# Nanobody side chains at a helical protein surface

A surface that mixes charged side chains with exposed hydrophobic ones asks a binder to exclude water in some places while satisfying charges close by. The largely helical site considered here belongs to the DNA starvation/stationary phase protection protein of an Acidimicrobiia bacterium. All structures are computed rather than measured, so every effect on binding is a prediction.

Target: MSESDAAATTEVGGYRLQLTLVDLIDLTLQTQHVRWNLVDEESLRTQLDDFDALVRAGSDSVAGRLRELGVPPDGRIGTAYQDLLFEPLPPGPLDASRALTAFSHRLTQFGRRMSESMQILEESDPESRGVLLALHGEITQWTDRLAVGS

Starting nanobody: QVQLVESVGGLVQPGDSLRLSCAASGPISRIPLMAWFRQVPGKEREFVSHIFDNGKTRYADSVEGRFTISRDSAKRTVYLQMNTLAPEDTAAYYCAAQLRVEGNLYRPEYYDSWGQGTLVTVSS

Folding the sequences together gives this model.
């Protein structure tokens, strides 16, 4: 790999990981929003607590890989707002059905974007792909439990 | 299917400045990566500069410090401010875009969409 190819590879990995970090920041905030506004749903609230922990750990992993690439992670709310992929969730109060529908759509879009990033990084940046793969697997497992439990 | 339209170039003298713009249109609301390339007849297109939708920029060594790439807040128009122009900057300038942000971002074959090009001539 030429020197210019190596530099281009780092730029692609950095862009893709930062995009995922923005999505994870959004998911953290939306999880809090749903938890605060959910009406009479103890089981779903507990599942959202698990998701919050998962997303926070994922954010640390993604930010850690960004630092390894020499790319400063950008976790500021102003940056996340400008790069948001998703429409806002509805304001509260929320019943479980509306919360699950809106949250599930957001997770589907997140998963698709993460899968695209993993495909792009497969040969050029396998370490960054590995971080995303682990996160994608955990989110998929959580989503599967949510669909079954509901 | 992004369509790219460059501004009209020009004939300038050494030391002059010129600003190019490139407007993108199409069904996509944001374009992740926009770039400028240039081509001297008989040579391959060469990378000049690119800018991501998050504002990060890169420049070819030959233009760094003299050229500045920027984009508007909607991230659909890219600009190239060219200062201290010299005869070696004479070329056809092409706007380019890439929607997936993959591959070698300094090589033209990795860009999905191209403008028709605009000629910049710096007289000797």
């Amino acid at each position: 790999m030429s020197e210019s190819d190596a530099a281009a590879t780092t730029e692609v990995g950095g862009y893709r990981l930062q995009l995922t970090l923005v999505d994870l920041i959004d998911l953290t905030l939306q999880t809090q929003h749903v938890r605060w506004n959910l009406v009479d749903e103890e089981s779903l609230r507990t599942q959202l607590d698990d998701f919050d922990a998962l997303v926070r750990a994922g954010s640390d992993s993604v930010a850690g890989r960004l630092r390894e690439l020499g790319v400063p992670p950008d976790g500021r709310i102003g940056t996340a707002y400008q790069d948001l992929l998703f429409e806002p969730l509805p304001p509260g109060p929320l019943d479980a059905s509306r919360a699950l529908t809106a949250f599930s759509h957001r997770l589907t879009q997140f998963g698709r974007r993460m899968s695209e990033s993993m495909q792009i990084l497969e040969e050029s940046d396998p370490e960054s792909r590995g971080v995303l793969l682990a996160l994608h697997g955990e989110i998929t497992q959580w989503t599967d439990r949510l669909a079954v439990g509901s | 299917q992004v369509q790219l339209v460059e501004s009209v170039g020009g004939l300038v003298q050494p030391g002059d400045s010129l600003r190019l713009s490139c407007a993108a249109s199409g069904p996509i609301s944001r374009i992740p990566l926009m770039a400028w390339f240039r081509q001297v007849p008989g040579k391959e297109r060469e990378f000049v500069s690119h800018i991501f939708d998050n504002g990060k920029t890169r420049y070819a060594d030959s233009v760094e410090g003299r050229f500045t790439i920027s984009r508007d807040s909607a991230k659909r128009t890219v600009y190239l401010q060219m200062n201290t122009l010299a005869p070696e900057d004479t070329a056809a300038y092409y706007c380019a875009a890439q929607l997936r942000v993959e591959g070698n971002l300094y090589r033209p074959e990795y860009y999905d969409s191209w403008g028709q090009g605009t000629l910049v001539t710096v007289s000797s």

Numbering is sequential along each chain and follows no antibody scheme. Each trial makes swaps in the parent, the best nanobody so far, and these carry forward only if the variant outperforms it.

## The binding loops around target Glu11 and Tyr15

Trial 1 combines Arg30Lys and Tyr106Lys. In CDR1, Arg30 hydrogen-bonds to the target's Gln82 backbone and forms a packed salt bridge with Asp83. In CDR3, Tyr106 rests against target Ser4, Ala7 and Glu11, hydrogen-bonding to the last. In silico, the pair should lower affinity. Lys30 keeps the polar contacts without the packing, and Lys106 only hydrogen-bonds to target Ser4. Lost packing at either position may be responsible.

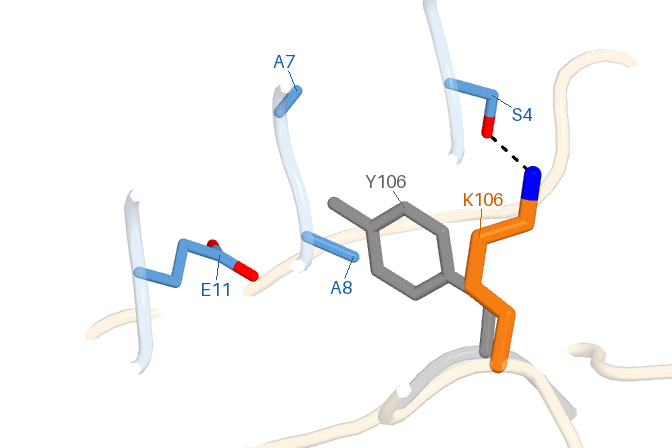
Tyr106Lys beside target Ser4, Ala7 and Glu11, with the old side chain gray, the new one orange and target residues blue. In every panel, a dashed line is a polar contact in that particular model; the discussion ignores those that don't recur across predictions.

For trial 2, consider Asn54Leu, at a CDR2 residue that only grazes target Tyr15. Relative to the parent, predicted affinity is raised, and the swap is kept. Leu54 settles among target Tyr15, Gln18, Leu19, Val22 and Thr79, probably burying nonpolar surface that the polar amide leaves exposed.

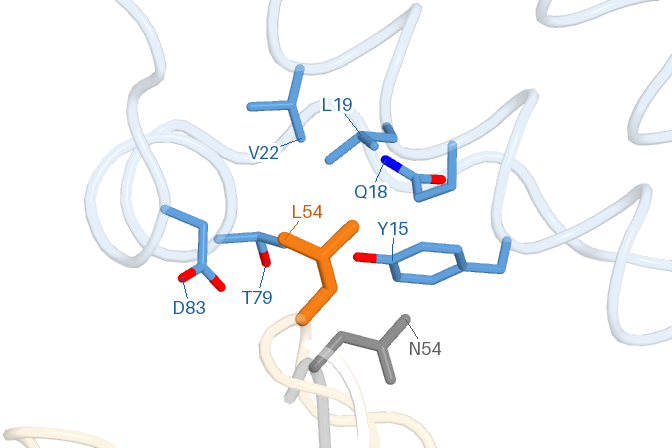
Asn54Leu among target Tyr15, Gln18, Leu19, Val22 and Thr79.

Trial 3 replaces that leucine through Leu54Tyr and adds His50Lys, where histidine hydrogen-bonds to target Glu11. Computed against the parent, the outcome is strongly negative for binding. No reliable pose emerges. Tyrosine may suit the patch poorly, or lysine may miss histidine's bonding geometry, but the effects cannot be separated.

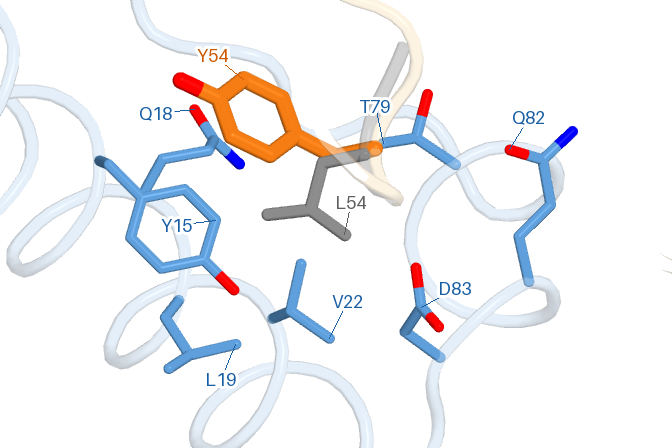
Leu54Tyr laid onto the parent's pose, near target Tyr15, Leu19 and Thr79.

Trial 4 makes Asp53Asn and Arg58Tyr in CDR2. Asp53 hydrogen-bonds to target Tyr15 and lies against the like-charged Asp83, while Arg58 forms a salt bridge with target Glu11. With these swaps, the binder ends up binding better in the model, and both carry forward. Asn53 adds a hydrogen bond to target Asp83, and Tyr58 packs against Glu11 without the salt bridge. Relief of repulsion is a plausible cause, although neither swap is tested alone.

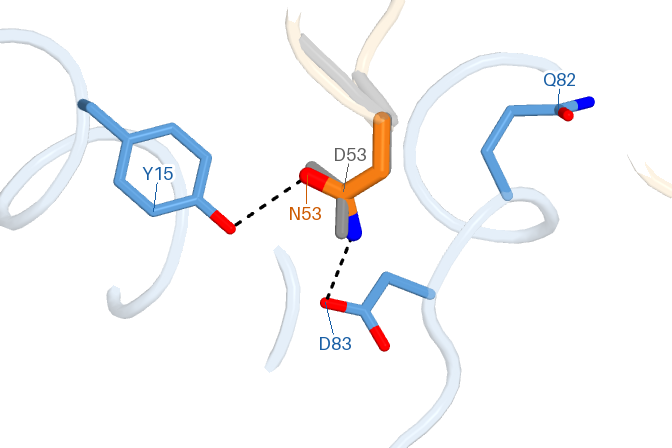
Asp53Asn beside target Tyr15, Gln82 and Asp83.

## CDR3 along the target's N-terminal helix

Trial 5 pairs Val101Thr with Asn104Asp. Val101 leans on target Tyr15, and Asn104 touches target Ala8 and hydrogen-bonds to Asp5. In silico, the swaps should sharply lower affinity. The binder can no longer be placed with confidence. A carboxylate facing target Asp5 and a hydroxyl at a nonpolar contact could each be costly.

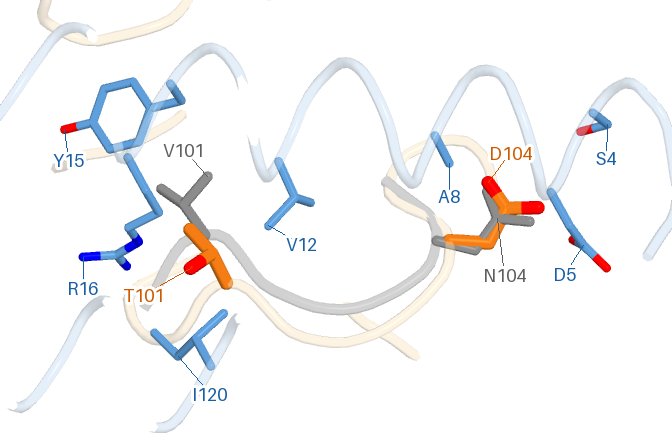
Val101Thr and Asn104Asp laid onto the parent's pose, near target Asp5, Ala8 and Tyr15.

For trial 6, consider Leu105Tyr, where leucine rests on target Val12. Predicted affinity falls far below the parent's. Without a dependable pose the reason is uncertain, but a rigid ring may be too bulky this close to the helix.

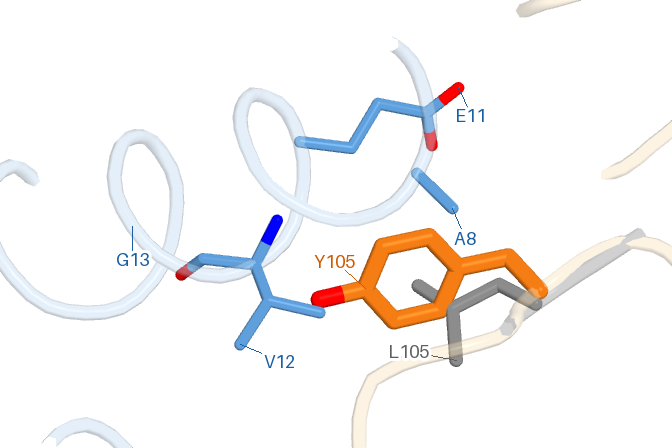
Leu105Tyr laid onto the parent's pose, near target Ala8, Glu11 and Val12.

## The surroundings of target Tyr15 and Arg16

Trial 7 introduces Asn53Tyr and Leu54Asn. Asn53 links target Tyr15 and Asp83 through hydrogen bonds, and Leu54 covers the adjacent nonpolar patch. The computed outcome is strongly negative for binding. The pose shifts: Tyr53 bonds to the target backbone at Gly14 and Tyr15, Asn54 bonds to target Glu11, and binder His50 loses its own bond there. The new polar contacts apparently cannot replace the former arrangement.

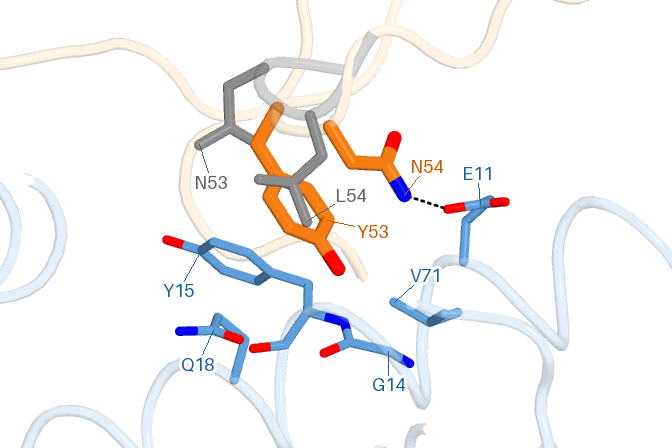
Asn53Tyr and Leu54Asn near target Glu11, Gly14 and Tyr15, with the parent laid onto the new pose.

Trial 8 makes Arg100Thr and Val101Met in CDR3. Arg100 pairs with target Glu116, lies against Ile120 and makes a backbone hydrogen bond to Arg16; Val101 contacts target Tyr15. The binder is predicted to end up binding much worse. No trustworthy pose remains, perhaps because the salt bridge is removed, methionine crowds the interface, or both.

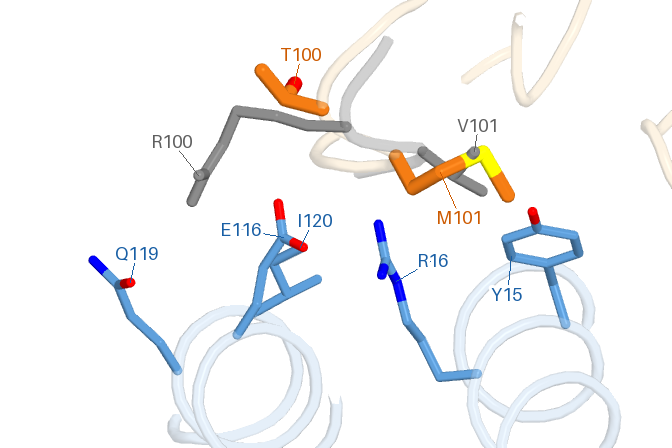
Arg100Thr and Val101Met laid onto the parent's pose, near target Tyr15, Arg16, Glu116 and Ile120.

Trial 9 tests Pro32Glu, at a CDR1 proline that touches target Tyr15. In silico, it should raise affinity, and the variant becomes the parent. Glu32 keeps that contact and adds a salt bridge to target Arg16, while binder Val101 gains packing with target Val12. These gains appear to outweigh the losses, which include binder Arg30's hold on target Asp83.

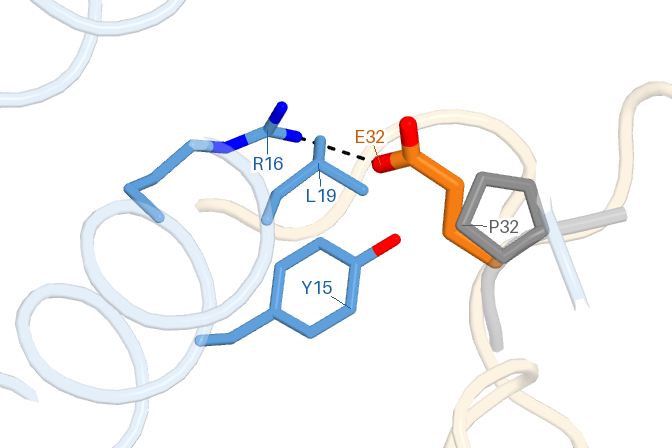
Pro32Glu beside target Tyr15, Arg16 and Leu19.

For trial 10, consider Phe52Met with Asn53Asp. Phe52 packs against target Tyr15, and Asn53 hydrogen-bonds to both that tyrosine and target Asp83. Relative to the parent, expected affinity is lowered. Met52 touches target Glu11 and Tyr15, while Asp53 trades the bond to Asp83 for a like-charge encounter. This agrees with the repulsion inferred in trial 4, though losing the aromatic ring may also matter.

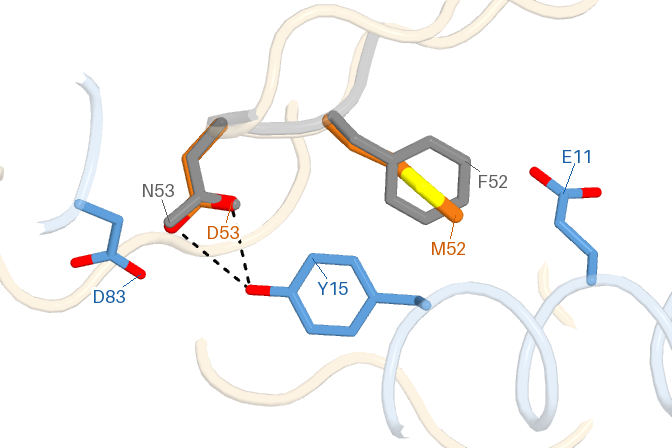
Phe52Met and Asn53Asp beside target Glu11, Tyr15 and Asp83.

## The acidic edges at target Asp5 and Asp83

Trial 11 joins Thr57Ala to Asn104Lys. Thr57 in CDR2 has no persistent target contact, whereas Asn104 hydrogen-bonds to target Asp5 and touches Ala8. Computed against the parent, the outcome is positive for binding, and both swaps stay. Lys104 forms a salt bridge with target Asp5, Ala57 remains unengaged, and binder Arg30 regains its bridge to target Asp83. Charge pairing is the likelier explanation, but an indirect effect of alanine is not excluded.

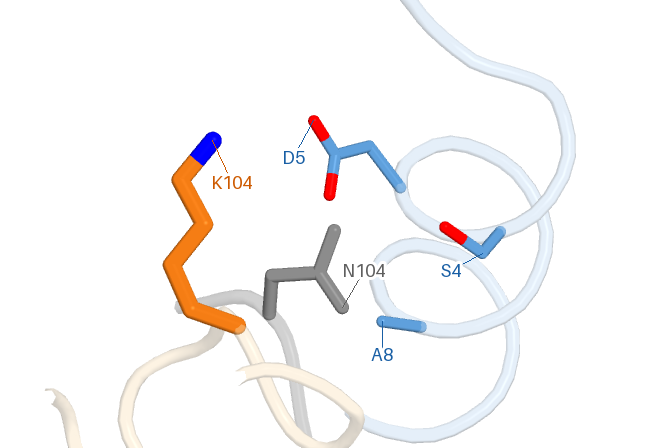
Asn104Lys beside target Ser4, Asp5 and Ala8.

Trial 12 makes Asn53Lys and Leu105Lys. Asn53 bonds to target Tyr15 and Asp83, and Leu105 now lies across target Ala8, Glu11 and Val12. The modelled binder ends up binding far worse. Lys53 gains a salt bridge to target Asp83 but leaves Tyr15. Lys105 still touches target Glu11 and Val12 and bonds to the Ala8 backbone. Losing the tyrosine contact and partly burying a charge may cost more than these bonds return.

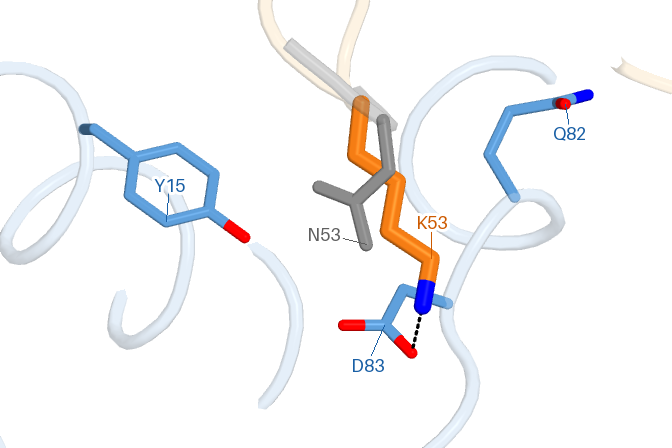
Asn53Lys beside target Tyr15, Gln82 and Asp83.

## The helical faces beneath CDR2 and CDR3

Trial 13 tests Gly103Val, at a CDR3 glycine that just brushes target Val12. In silico, it should lower affinity. Valine's contact is equally marginal, and binder Tyr106 loses its packing with target Ala8. The contacts explain little; the loop may need glycine's backbone freedom.

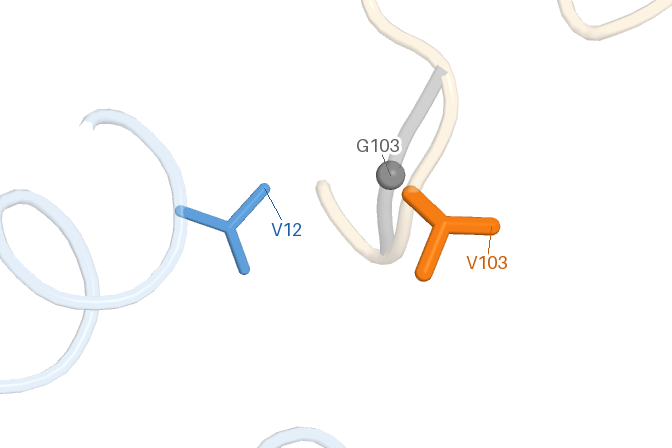
Gly103Val beside target Val12.

For trial 14, consider Leu54Phe with Arg100Thr. Leu54 covers target Tyr15, Gln18, Leu19 and Val22, while Arg100 engages target Glu116 and Ile120 near the like-charged Arg16. Predicted affinity is lowered relative to the parent. Phe54 extends its packing to target Thr79 and Asp83, but Thr100 scarcely reaches the target. The lost arginine contacts are a likely cause, although phenylalanine may contribute.

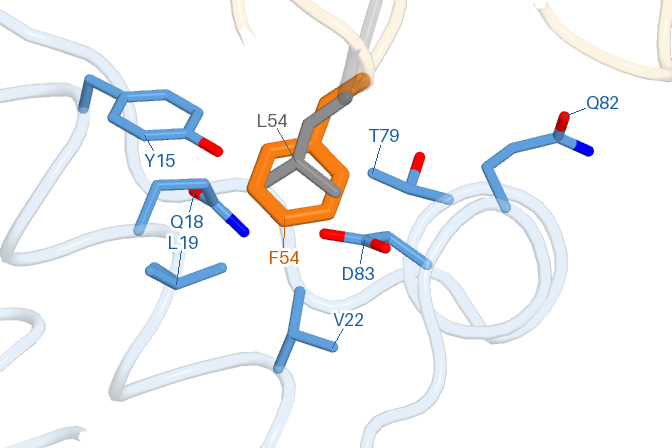
Leu54Phe among target Tyr15, Leu19, Val22, Thr79 and Asp83.

Trial 15 combines Tyr106Arg and Arg107Asp. Tyr106 lies along target Ser4, Ala8 and Glu11, hydrogen-bonding to the glutamate, and Arg107 pairs with target Asp5. The computed outcome is strongly negative for binding. The model finds no convincing pose. Reversing the charge opposite target Asp5 probably creates repulsion, and removing the ring may hurt too, as it may in trial 1.

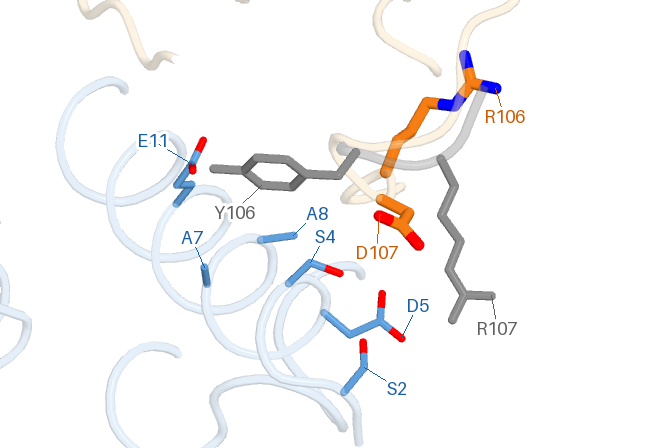
Tyr106Arg and Arg107Asp laid onto the parent's pose, near target Ser4, Asp5, Ala8 and Glu11.

## The whole interface

The best design, from trial 11, carries Pro32Glu, Asp53Asn, Asn54Leu, Thr57Ala, Arg58Tyr and Asn104Lys. It is predicted to bind far better than the starting nanobody, with a confidently modelled interface.

Final nanobody: QVQLVESVGGLVQPGDSLRLSCAASGPISRIELMAWFRQVPGKEREFVSHIFNLGKAYYADSVEGRFTISRDSAKRTVYLQMNTLAPEDTAAYYCAAQLRVEGKLYRPEYYDSWGQGTLVTVSS

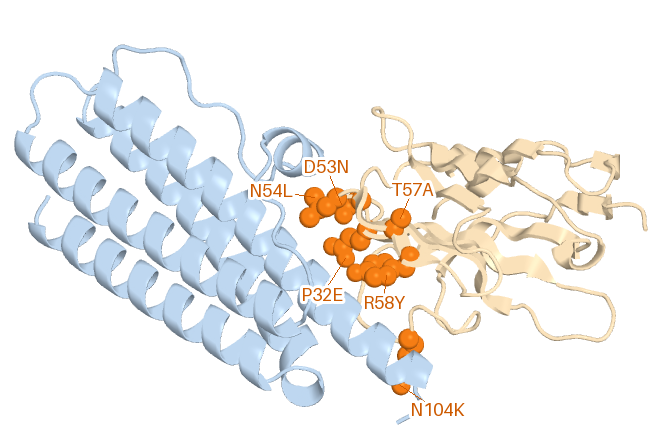
The final complex, with the target pale blue, the binder pale orange and side chains that differ from the start as orange spheres.

The predictions favor nonpolar cover over target Val12, Tyr15, Leu19 and Val22, supplied by binder Phe52, Leu54, Val101 and Leu105. Around this core they favor complementary charges: binder Glu32 opposite target Arg16, Arg100 opposite Glu116, and Lys104 and Arg107 opposite Asp5. Binder His50 and Tyr106 hydrogen-bond to target Glu11, while a neutral amide at binder position 53 links target Tyr15 and Asp83.

Single swaps support leucine at binder position 54 and glutamate at 32, and argue against tyrosine at 105 and valine at 103. Paired swaps suggest, less firmly, avoiding acids opposite target Asp5 or Asp83, polar or charged replacements in the nonpolar core, and the loss of binder Arg100 or Tyr106.